Q: The target is spectrin alpha chain-like isoform X2 from Dysidea avara, possibly a single domain of it.

Target sequence: MLEKQLHELEEYQQYADHTKEFTDWMREKIDLEWPEDLDDQQKHCAVLQSEIAVASDRKDELLKDGENLKQQYPQFADEVDEHVADIAAVWDLLIDKSTELDQELATGKEDDLFVKGTYQVSEHIDNFEADLVEEKVPTDLDQAGELFK

Starting nanobody, numbered sequentially: QVQLVESGGGLVQAGGSLRLSCAASERTLSTYAMGWFRQAPGKEREFVAAIKSYKGGTDYADSVKGRFTISRDNNKNTISLQMNSLKPEDTAVYYCAAADFAGSLDRPENYDHWGQGTQVTVSS

Predicted starting complex, target first:
């Protein structure tokens, strides 16, 4: 009787430890620092998406293990339900974070393309103006023939 | 490490209100179950209120139900305790605490991270 109760508690505690490890991992991902460099942001999002895809299988395994544990040891059902609810809550926050970062990355790429386009146009205007100022605006048309382009 | 900092304590007359706030740097508080505890001099630390992680429910000590409200502000990364209809018996140091996962949230031993506390004094 006592040995059986200790075994049941140990199996529950092992489950609780596994759920804590998983929620701690998700918290670390939620709190990762968002890099400033666009290329690093791209890598950050790609790694996070890959990790979430793998973690989805782990989440499903922990939910299945929780259901099995409740069926085997109904005395832990309330505690297991609390762990399952914690997994679901932190998982939802992780997914919300990943979505937010993907949107920020997309916005940053659009802004970068706009800035680069503006710079290219501005550089063409400056080069044209520099050619005119640097004596490439001749006093007569004969000197214009020496201008390249 | 979760580093919790309470604010909003002070002196208030009986029947008055105070709002306590708990903040953390570099950690998202909505991923934690959070609690408020209080301790008067010479007494044991007692449960006041708890809120489960994101979208989870709340729980209150019987002595504060209907007067105190715990809430989250995810935009500011804080939790708050609105304390209304304050009584001299509410005088204590109030502590914010965080638990890595939900359990019996009315037990201080189930909380993994603690603030340093803020004094609330209710004069008669």
């Amino acid at each position: 009787m006592l040995e059986k109760q200790l075994h049941e508690l140990e199996e529950y505690q092992q489950y609780a430890d596994h759920t804590k490890e998983f929620t701690d991992w998700m918290r670390e991902k939620i709190d990762l620092e968002w890099p400033e460099d666009l290329d690093d942001q791209q890598k950050h999002c790609a790694v996070l998406q890959s990790e979430i895809a793998v973690a989805s299988d782990r989440k499903d395994e922990l939910l299945k293990d929780g259901e099995n544990l409740k069926q085997q040891y109904p005395q832990f059902a309330d505690e297991v339900d609390e762990h399952v609810a914690d997994i679901a809550a932190v998982w939802d926050l992780l997914i919300d974070k990943s979505t937010e970062l993907d949107q920020e990355l997309a916005t940053g790429k659009e802004d970068d393309l706009f800035v680069k386009g503006t710079y290219q146009v501005s550089e063409h205007i400056d080069n044209f103006e520099a050619d005119l100022v640097e004596e490439k605006v001749p006093t007569d048309l004969d000197q214009a023939g020496e201008l390249f382009k | 490490q979760v580093q919790l900092v309470e604010s909003g304590g002070g002196l208030v007359q009986a029947g008055g209100s105070l709002r306590l706030s708990c903040a953390a740097s570099e950690r998202t508080l909505s991923t934690y179950a959070m609690g408020w505890f209080r301790q008067a001099p010479g007494k044991e630390r007692e449960f006041v209120a708890a809120i489960k992680s994101y979208k989870g429910g709340t729980d209150y000590a019987d002595s504060v139900k209907g007067r105190f409200t715990i809430s989250r502000d995810n935009n500011k990364n804080t939790i708050s305790l609105q304390m209304n209809s304050l009584k001299p018996e509410d005088t204590a140091v109030y502590y914010c605490a965080a638990a890595d996962f939900a359990g019996s949230l009315d037990r201080p031993e189930n909380y993994d991270h603690w603030g340093q506390g803020t004094q609330v004094t209710v004069s008669s």

A: All structures and binding effects here are inferred by computation, and none has been measured.

Q: In the binder's CDR1, R27 forms a salt bridge with target D31, and Y32 rests against the target's own R27. Would R27H/Y32W strengthen the grip?

A: No, the predicted grip is far weaker, and the variant has no reliable placement on the target. Histidine is shorter than arginine and mostly uncharged, while tryptophan needs more room than tyrosine. Either could be responsible. The starting design remains the incumbent.

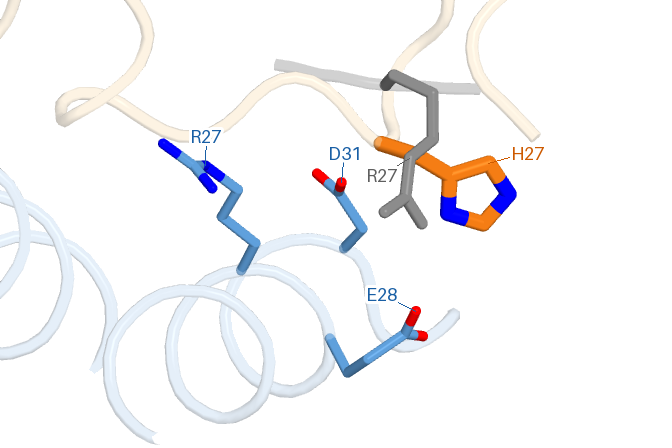
R27H overlaid on the earlier pose near target R27, E28 and D31, with the old side chain gray, the new one orange and target residues blue. Each close-up shows one of several predicted models, with close polar atoms joined by dashes; some don't hold up in repeat predictions, and the text doesn't count them.

Q: Binder T31, also in CDR1, hydrogen-bonds to target R27 through both backbone and side chain, and packs against R27 and L93. How does the T31I variant compare with the incumbent?

A: It is predicted to bind far more weakly, with no dependable pose. Isoleucine keeps threonine's branched shape but adds bulk and lacks the hydroxyl, so the likely cost is the side-chain hydrogen bond to target R27.

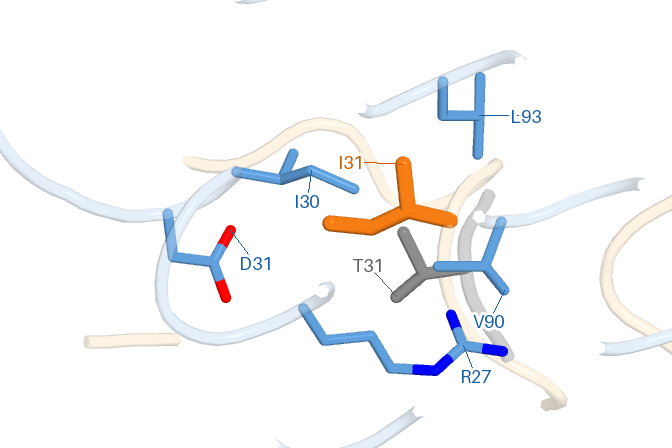
T31I beside target R27, I30, D31, V90 and L93.

Q: Binder S53 in CDR2 hydrogen-bonds to target D86, and F101 in CDR3 lies against target K20 and H83. Could S53W/F101H cost the binder some grip?

A: Yes, the modelled grip loosens sharply, and no convincing complex emerges. Tryptophan puts a large ring where a small hydroxyl meets a carboxylate, which may crowd the site. The histidine's share of the loss cannot be separated out.

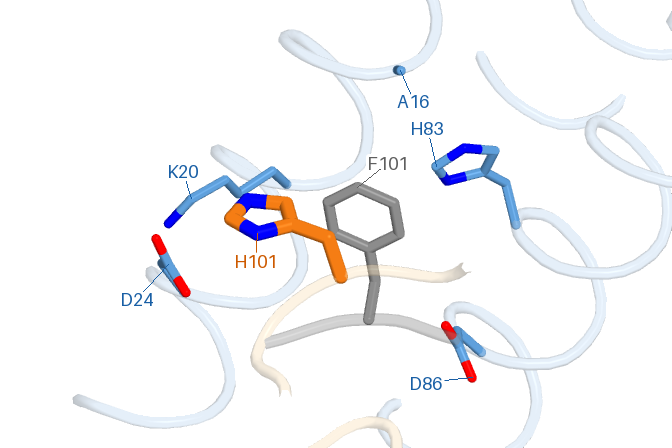
F101H overlaid on the earlier pose near target A16, K20, H83 and D86.

Q: Binder Y54 in CDR2 covers target D92 and L93, close to where T31 meets target R27 and L93. Does T31Y/Y54A hurt binding?

A: Yes, predicted binding suffers badly, and the binder's position becomes uncertain. Tyrosine may be too large for position 31, while alanine gives up the ring that covers L93. Both plausibly disturb the same patch.

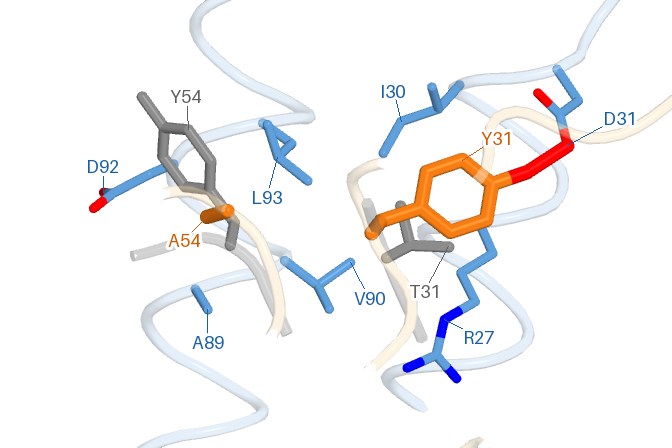
T31Y/Y54A with target R27, I30, A89, D92 and L93.

Q: Binder S30 in CDR1 touches target L93, and S53 has its hydrogen bond to target D86. Does S30D/S53N make the binder stick better?

A: No, predicted binding is worse. D30 still touches L93 and N53 still bonds to D86, but the surroundings change. Binder T28 trades its hydrogen bonds to target D31 for simple packing, Y54 exchanges target D92 for A85, and binder E26 comes near the similarly charged D31. Those lost bonds and the repulsion may explain the decline, so the starting design stays.

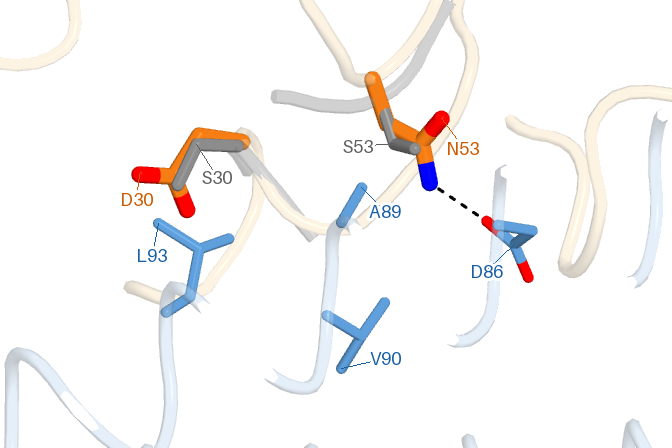
S30D/S53N beside target D86, A89, V90 and L93.

Q: Binder R27 pairs with target D31, and F101 packs against target K20 and H83. Could R27K/F101T boost binding?

A: Yes, the predicted gain is large, and this variant becomes the incumbent. K27 only grazes D31, T101 keeps the contact with K20, and neighbouring binder A102 now meets H83. A smaller residue at 101 may let CDR3 settle differently, but the contacts do not clearly explain the gain, and this pair alone cannot show which substitution supplies it.

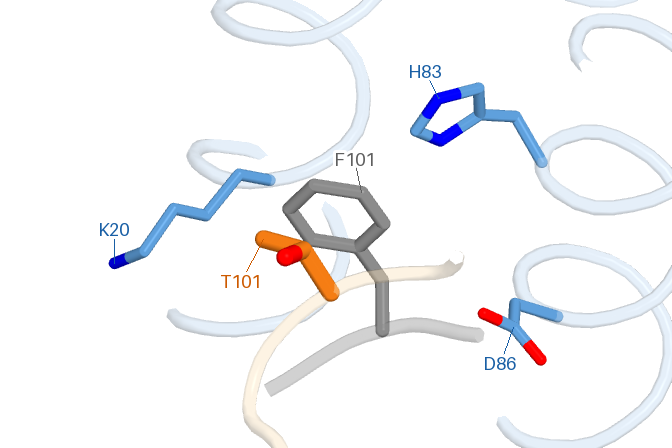
F101T with target K20, H83 and D86.

Q: Binder K27 now sits at the fringe of target D31, while T31 bonds to target R27 and packs against R27, V90 and L93. Would K27H/T31L strengthen the grip?

A: No, the predicted grip is much weaker. The binder shifts, with H27 against target V47 and E51, and L31 against W25 and E51. Binder T28 loses its packing on target I30 and its backbone bond to D31. Leucine cannot replace threonine's hydroxyl, which may help dislodge CDR1, though histidine could contribute too.

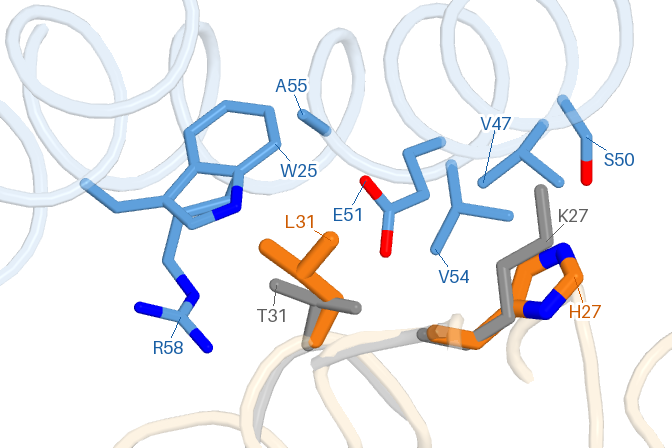
K27H/T31L with target W25, V47 and E51, the earlier binder overlaid.

Q: In CDR3, binder D100 lies against target K20, sits near the like charge of D24, and bonds to target R27 through its backbone. How does the D100A variant compare with the incumbent?

A: It is expected to bind far more weakly. The pose moves, and A100 hardly reaches the target. Binder D112 picks up a salt bridge with K20, but T28 loses its backbone bond to target D31, and T31 stops packing on target R27 and L93. The aspartate seems to help position the whole binder, outweighing any repulsion from D24.

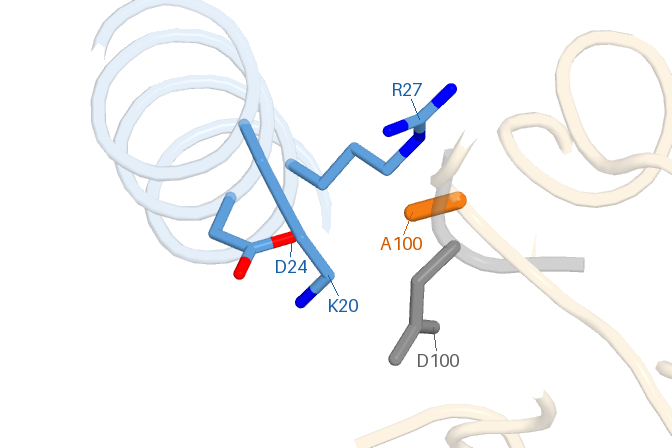
D100A beside target K20, D24 and R27.

Q: At that same site between target K20, D24 and R27, could D100N cost the binder some grip?

A: Yes, the computed grip is far looser, with no trustworthy pose. Asparagine has nearly aspartate's size and shape but no charge. Together with the alanine result, this suggests that the negative charge matters beside the target's positive K20 and R27.

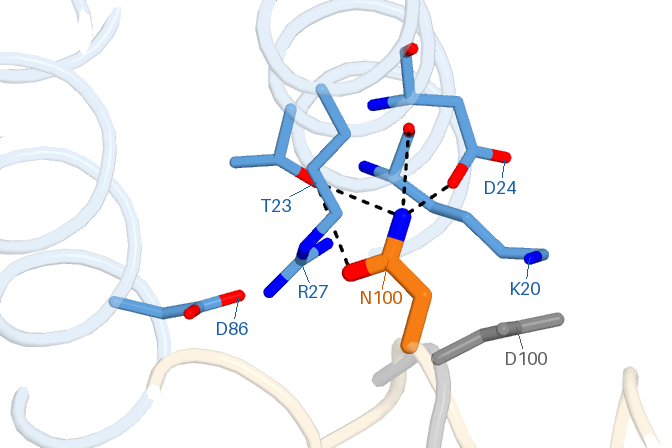
D100N among target K20, T23, D24, R27 and D86.

Q: Binder K27 makes only glancing contact with target D31. Does K27R, which restores the starting residue, hurt binding?

A: Yes, it greatly reduces predicted binding. The salt bridge to D31 returns, but binder T31 loses its side-chain hydrogen bond to target R27. Arginine may hold CDR1 in a less favourable position. This isolates position 27: with T101 present, lysine is preferred even though it makes less contact, so K27 is kept.

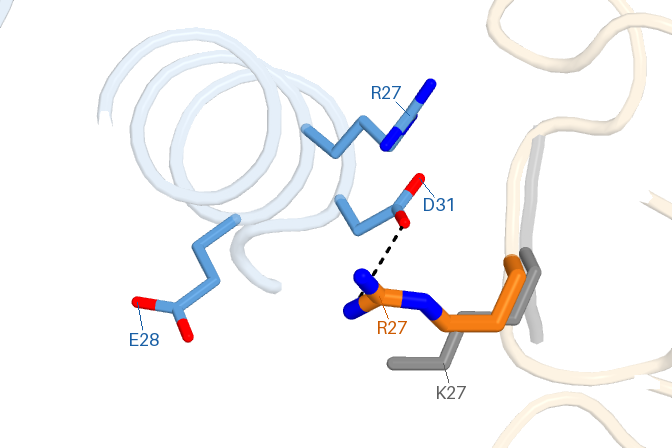
K27R near target R27, E28 and D31.

Q: Binder G103 in CDR3 has no lasting contact with the target, whereas T31 engages target R27, V90 and L93. Does T31I/G103K make the binder stick better?

A: No, predicted binding is much worse, and no clear binding mode emerges. T31I alone is very costly in the starting design and may suffice here. Replacing a flexible glycine could also strain CDR3, but that effect is not isolated.

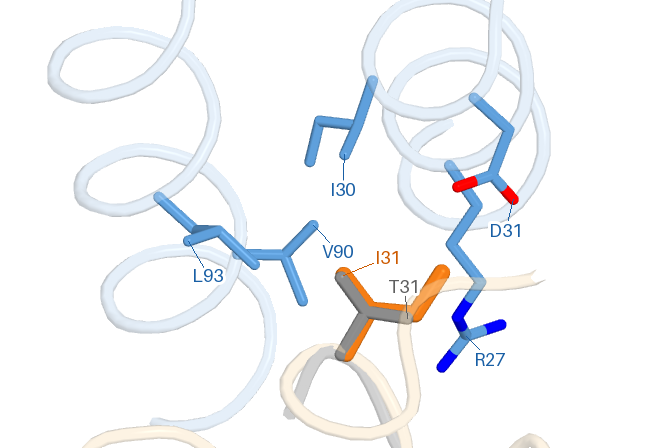
T31I overlaid on the earlier pose near target R27, I30, D31, V90 and L93.

Q: Binder T101 packs against target K20. Could T101Q boost binding?

A: Yes, predicted binding improves, and this variant becomes the incumbent, carrying K27 and Q101. Glutamine hydrogen-bonds to target T19 and the backbone of A16, and packs on both K20 and H83, although binder A102 loses contact with target E82 and H83. The longer, flexible side chain probably delivers its amide to partners that threonine cannot reach and phenylalanine cannot hydrogen-bond to.

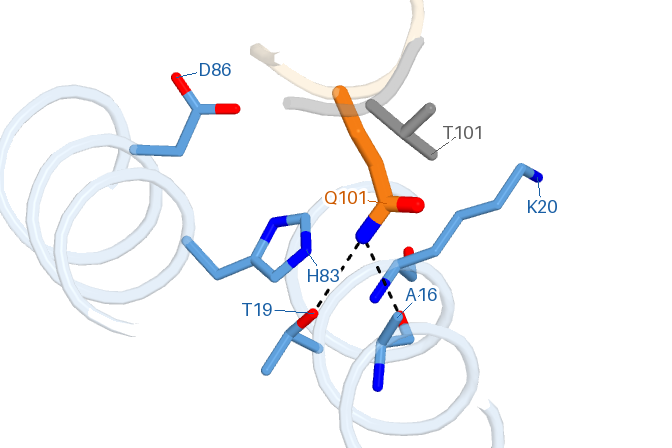
T101Q with target A16, T19, K20, H83 and D86.

Q: In this incumbent, binder T31 bonds to target R27 and nestles against R27, I30, V90 and L93. Would T31V strengthen the grip?

A: No, the modelled grip is far weaker, and the pose is unreliable. Valine is almost the same size as threonine, with a methyl in place of the hydroxyl. Bulk is therefore an unlikely explanation, and the hydroxyl's bond to target R27 appears important despite the hydrophobic neighbours.

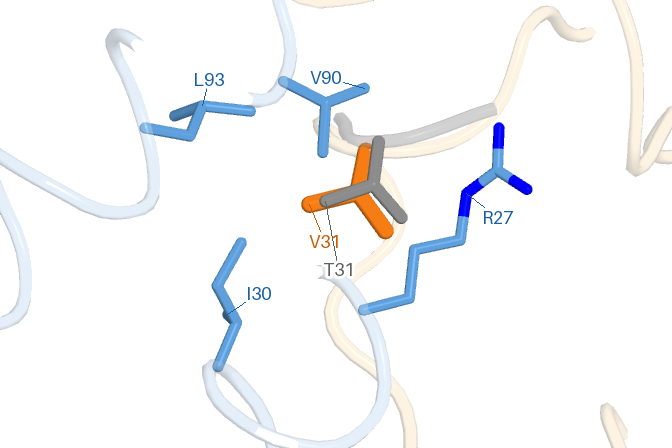
T31V beside target R27, I30, V90 and L93.

Q: Binder T28 in CDR1 packs on target I30 and bonds to D31 through backbone and side chain, while Y32 leans on target R27. How does the T28V/Y32R variant compare with the incumbent?

A: Its predicted binding is far weaker, with no credible placement. Valine removes the hydroxyl that bonds to D31, and arginine brings a positive charge near the target's positive R27. Either could account for the loss.

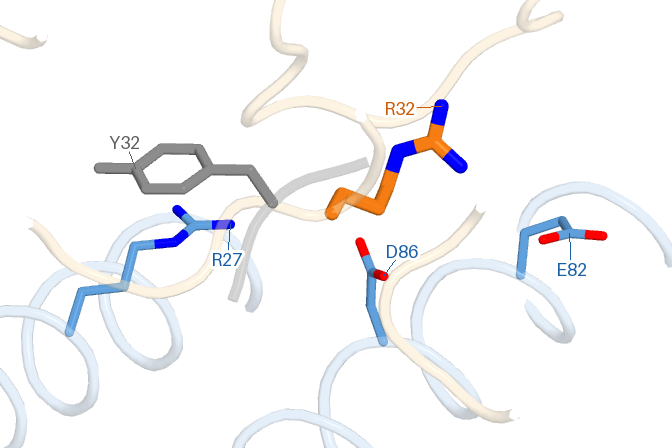
Y32R overlaid on the earlier pose near target R27, E82 and D86.

Q: Binder K55 in CDR2 makes no consistent contact with the target. Could K55W cost the binder some grip?

A: Yes, the predicted grip falls steeply, and the binder finds no well-defined position. Direct contacts do not explain this. Lysine's charge may suit the acidic target surface from a distance, or tryptophan may disturb the loop.

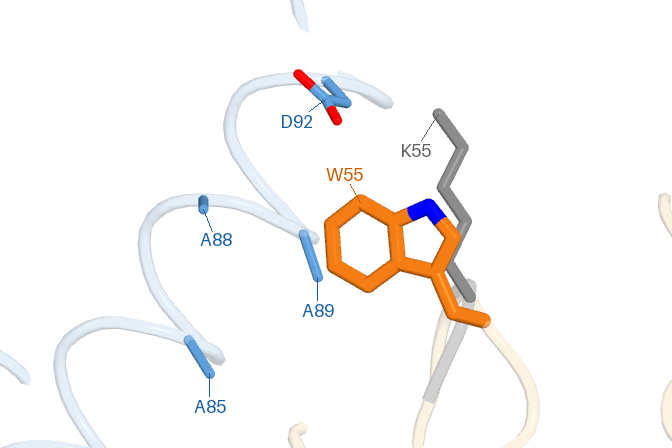
K55W overlaid on the earlier pose near target A85, A88, A89 and D92.

Q: Binder Q101 bonds to target A16 and T19 and packs on K20 and H83, while A102 rests against target D86. Does Q101Y/A102N hurt binding?

A: Yes, computed binding is much poorer, and the arrangement of the complex is uncertain. A rigid tyrosine probably cannot reproduce the amide's hydrogen bonds, and asparagine may crowd D86. Their separate effects are unknown.

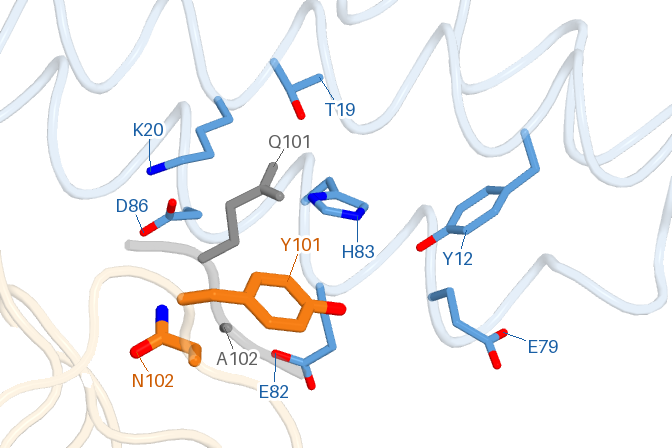
Q101Y/A102N with target T19, K20, E82, H83 and D86.

Q: Binder S53 still hydrogen-bonds to target D86. Does S53L make the binder stick better?

A: No, it is predicted to bind far worse, without a dependable pose. Leucine removes the hydrogen-bond donor and sets a larger, nonpolar group beside a carboxylate. That fits the earlier variants: the one with asparagine keeps the bond and a pose, while the one with tryptophan has no reliable pose, though both carry a second substitution.

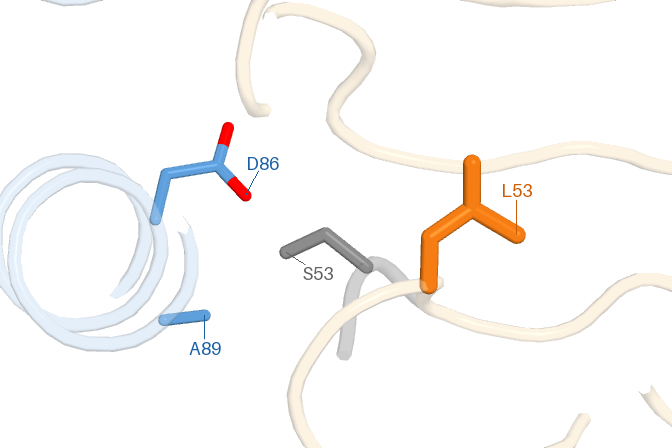
S53L overlaid on the earlier pose near target D86 and A89.

Q: Which design is best overall?

A: The incumbent, which is the starting nanobody with R27K/F101Q. It is predicted to bind far better than the start, and its modelled interface is well defined.

Final sequence: QVQLVESGGGLVQAGGSLRLSCAASEKTLSTYAMGWFRQAPGKEREFVAAIKSYKGGTDYADSVKGRFTISRDNNKNTISLQMNSLKPEDTAVYYCAAADQAGSLDRPENYDHWGQGTQVTVSS

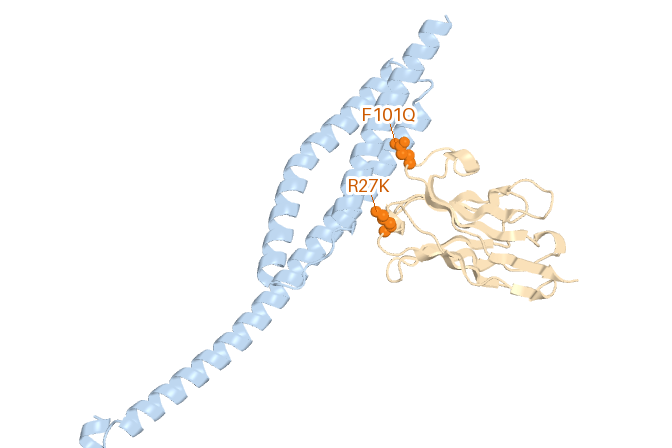
The final complex, with the target pale blue, the binder pale orange and the side chains that differ from the start as orange spheres.

Q: What does this target want from a binder?

A: The predictions favor precisely placed polar groups against its helices. In CDR1, that means threonine at 31, whose hydroxyl bonds to target R27 while the residue packs against I30, V90 and L93. Lysine is preferred to arginine at 27. Binder T28 bonds to target D31 and Y32 packs on target R27, though neither is changed alone.

In CDR2, they favor a small hydrogen-bond donor at 53 for target D86, and retaining K55. The modelled interface also uses binder K52 for a salt bridge with target E82, and the ring of Y54 to cover A89, D92 and L93, though their individual worth is untested. In CDR3, they favor a negative charge at 100 to pair with target K20 and glutamine at 101 to reach A16 and T19, with the small A102 resting on D86.

The predictions argue against replacing the hydroxyls at binder 31 or 53 with hydrophobic groups, neutralizing D100, placing tryptophan at 55, or restoring the salt bridge from position 27 at the expense of T31's hydrogen bond.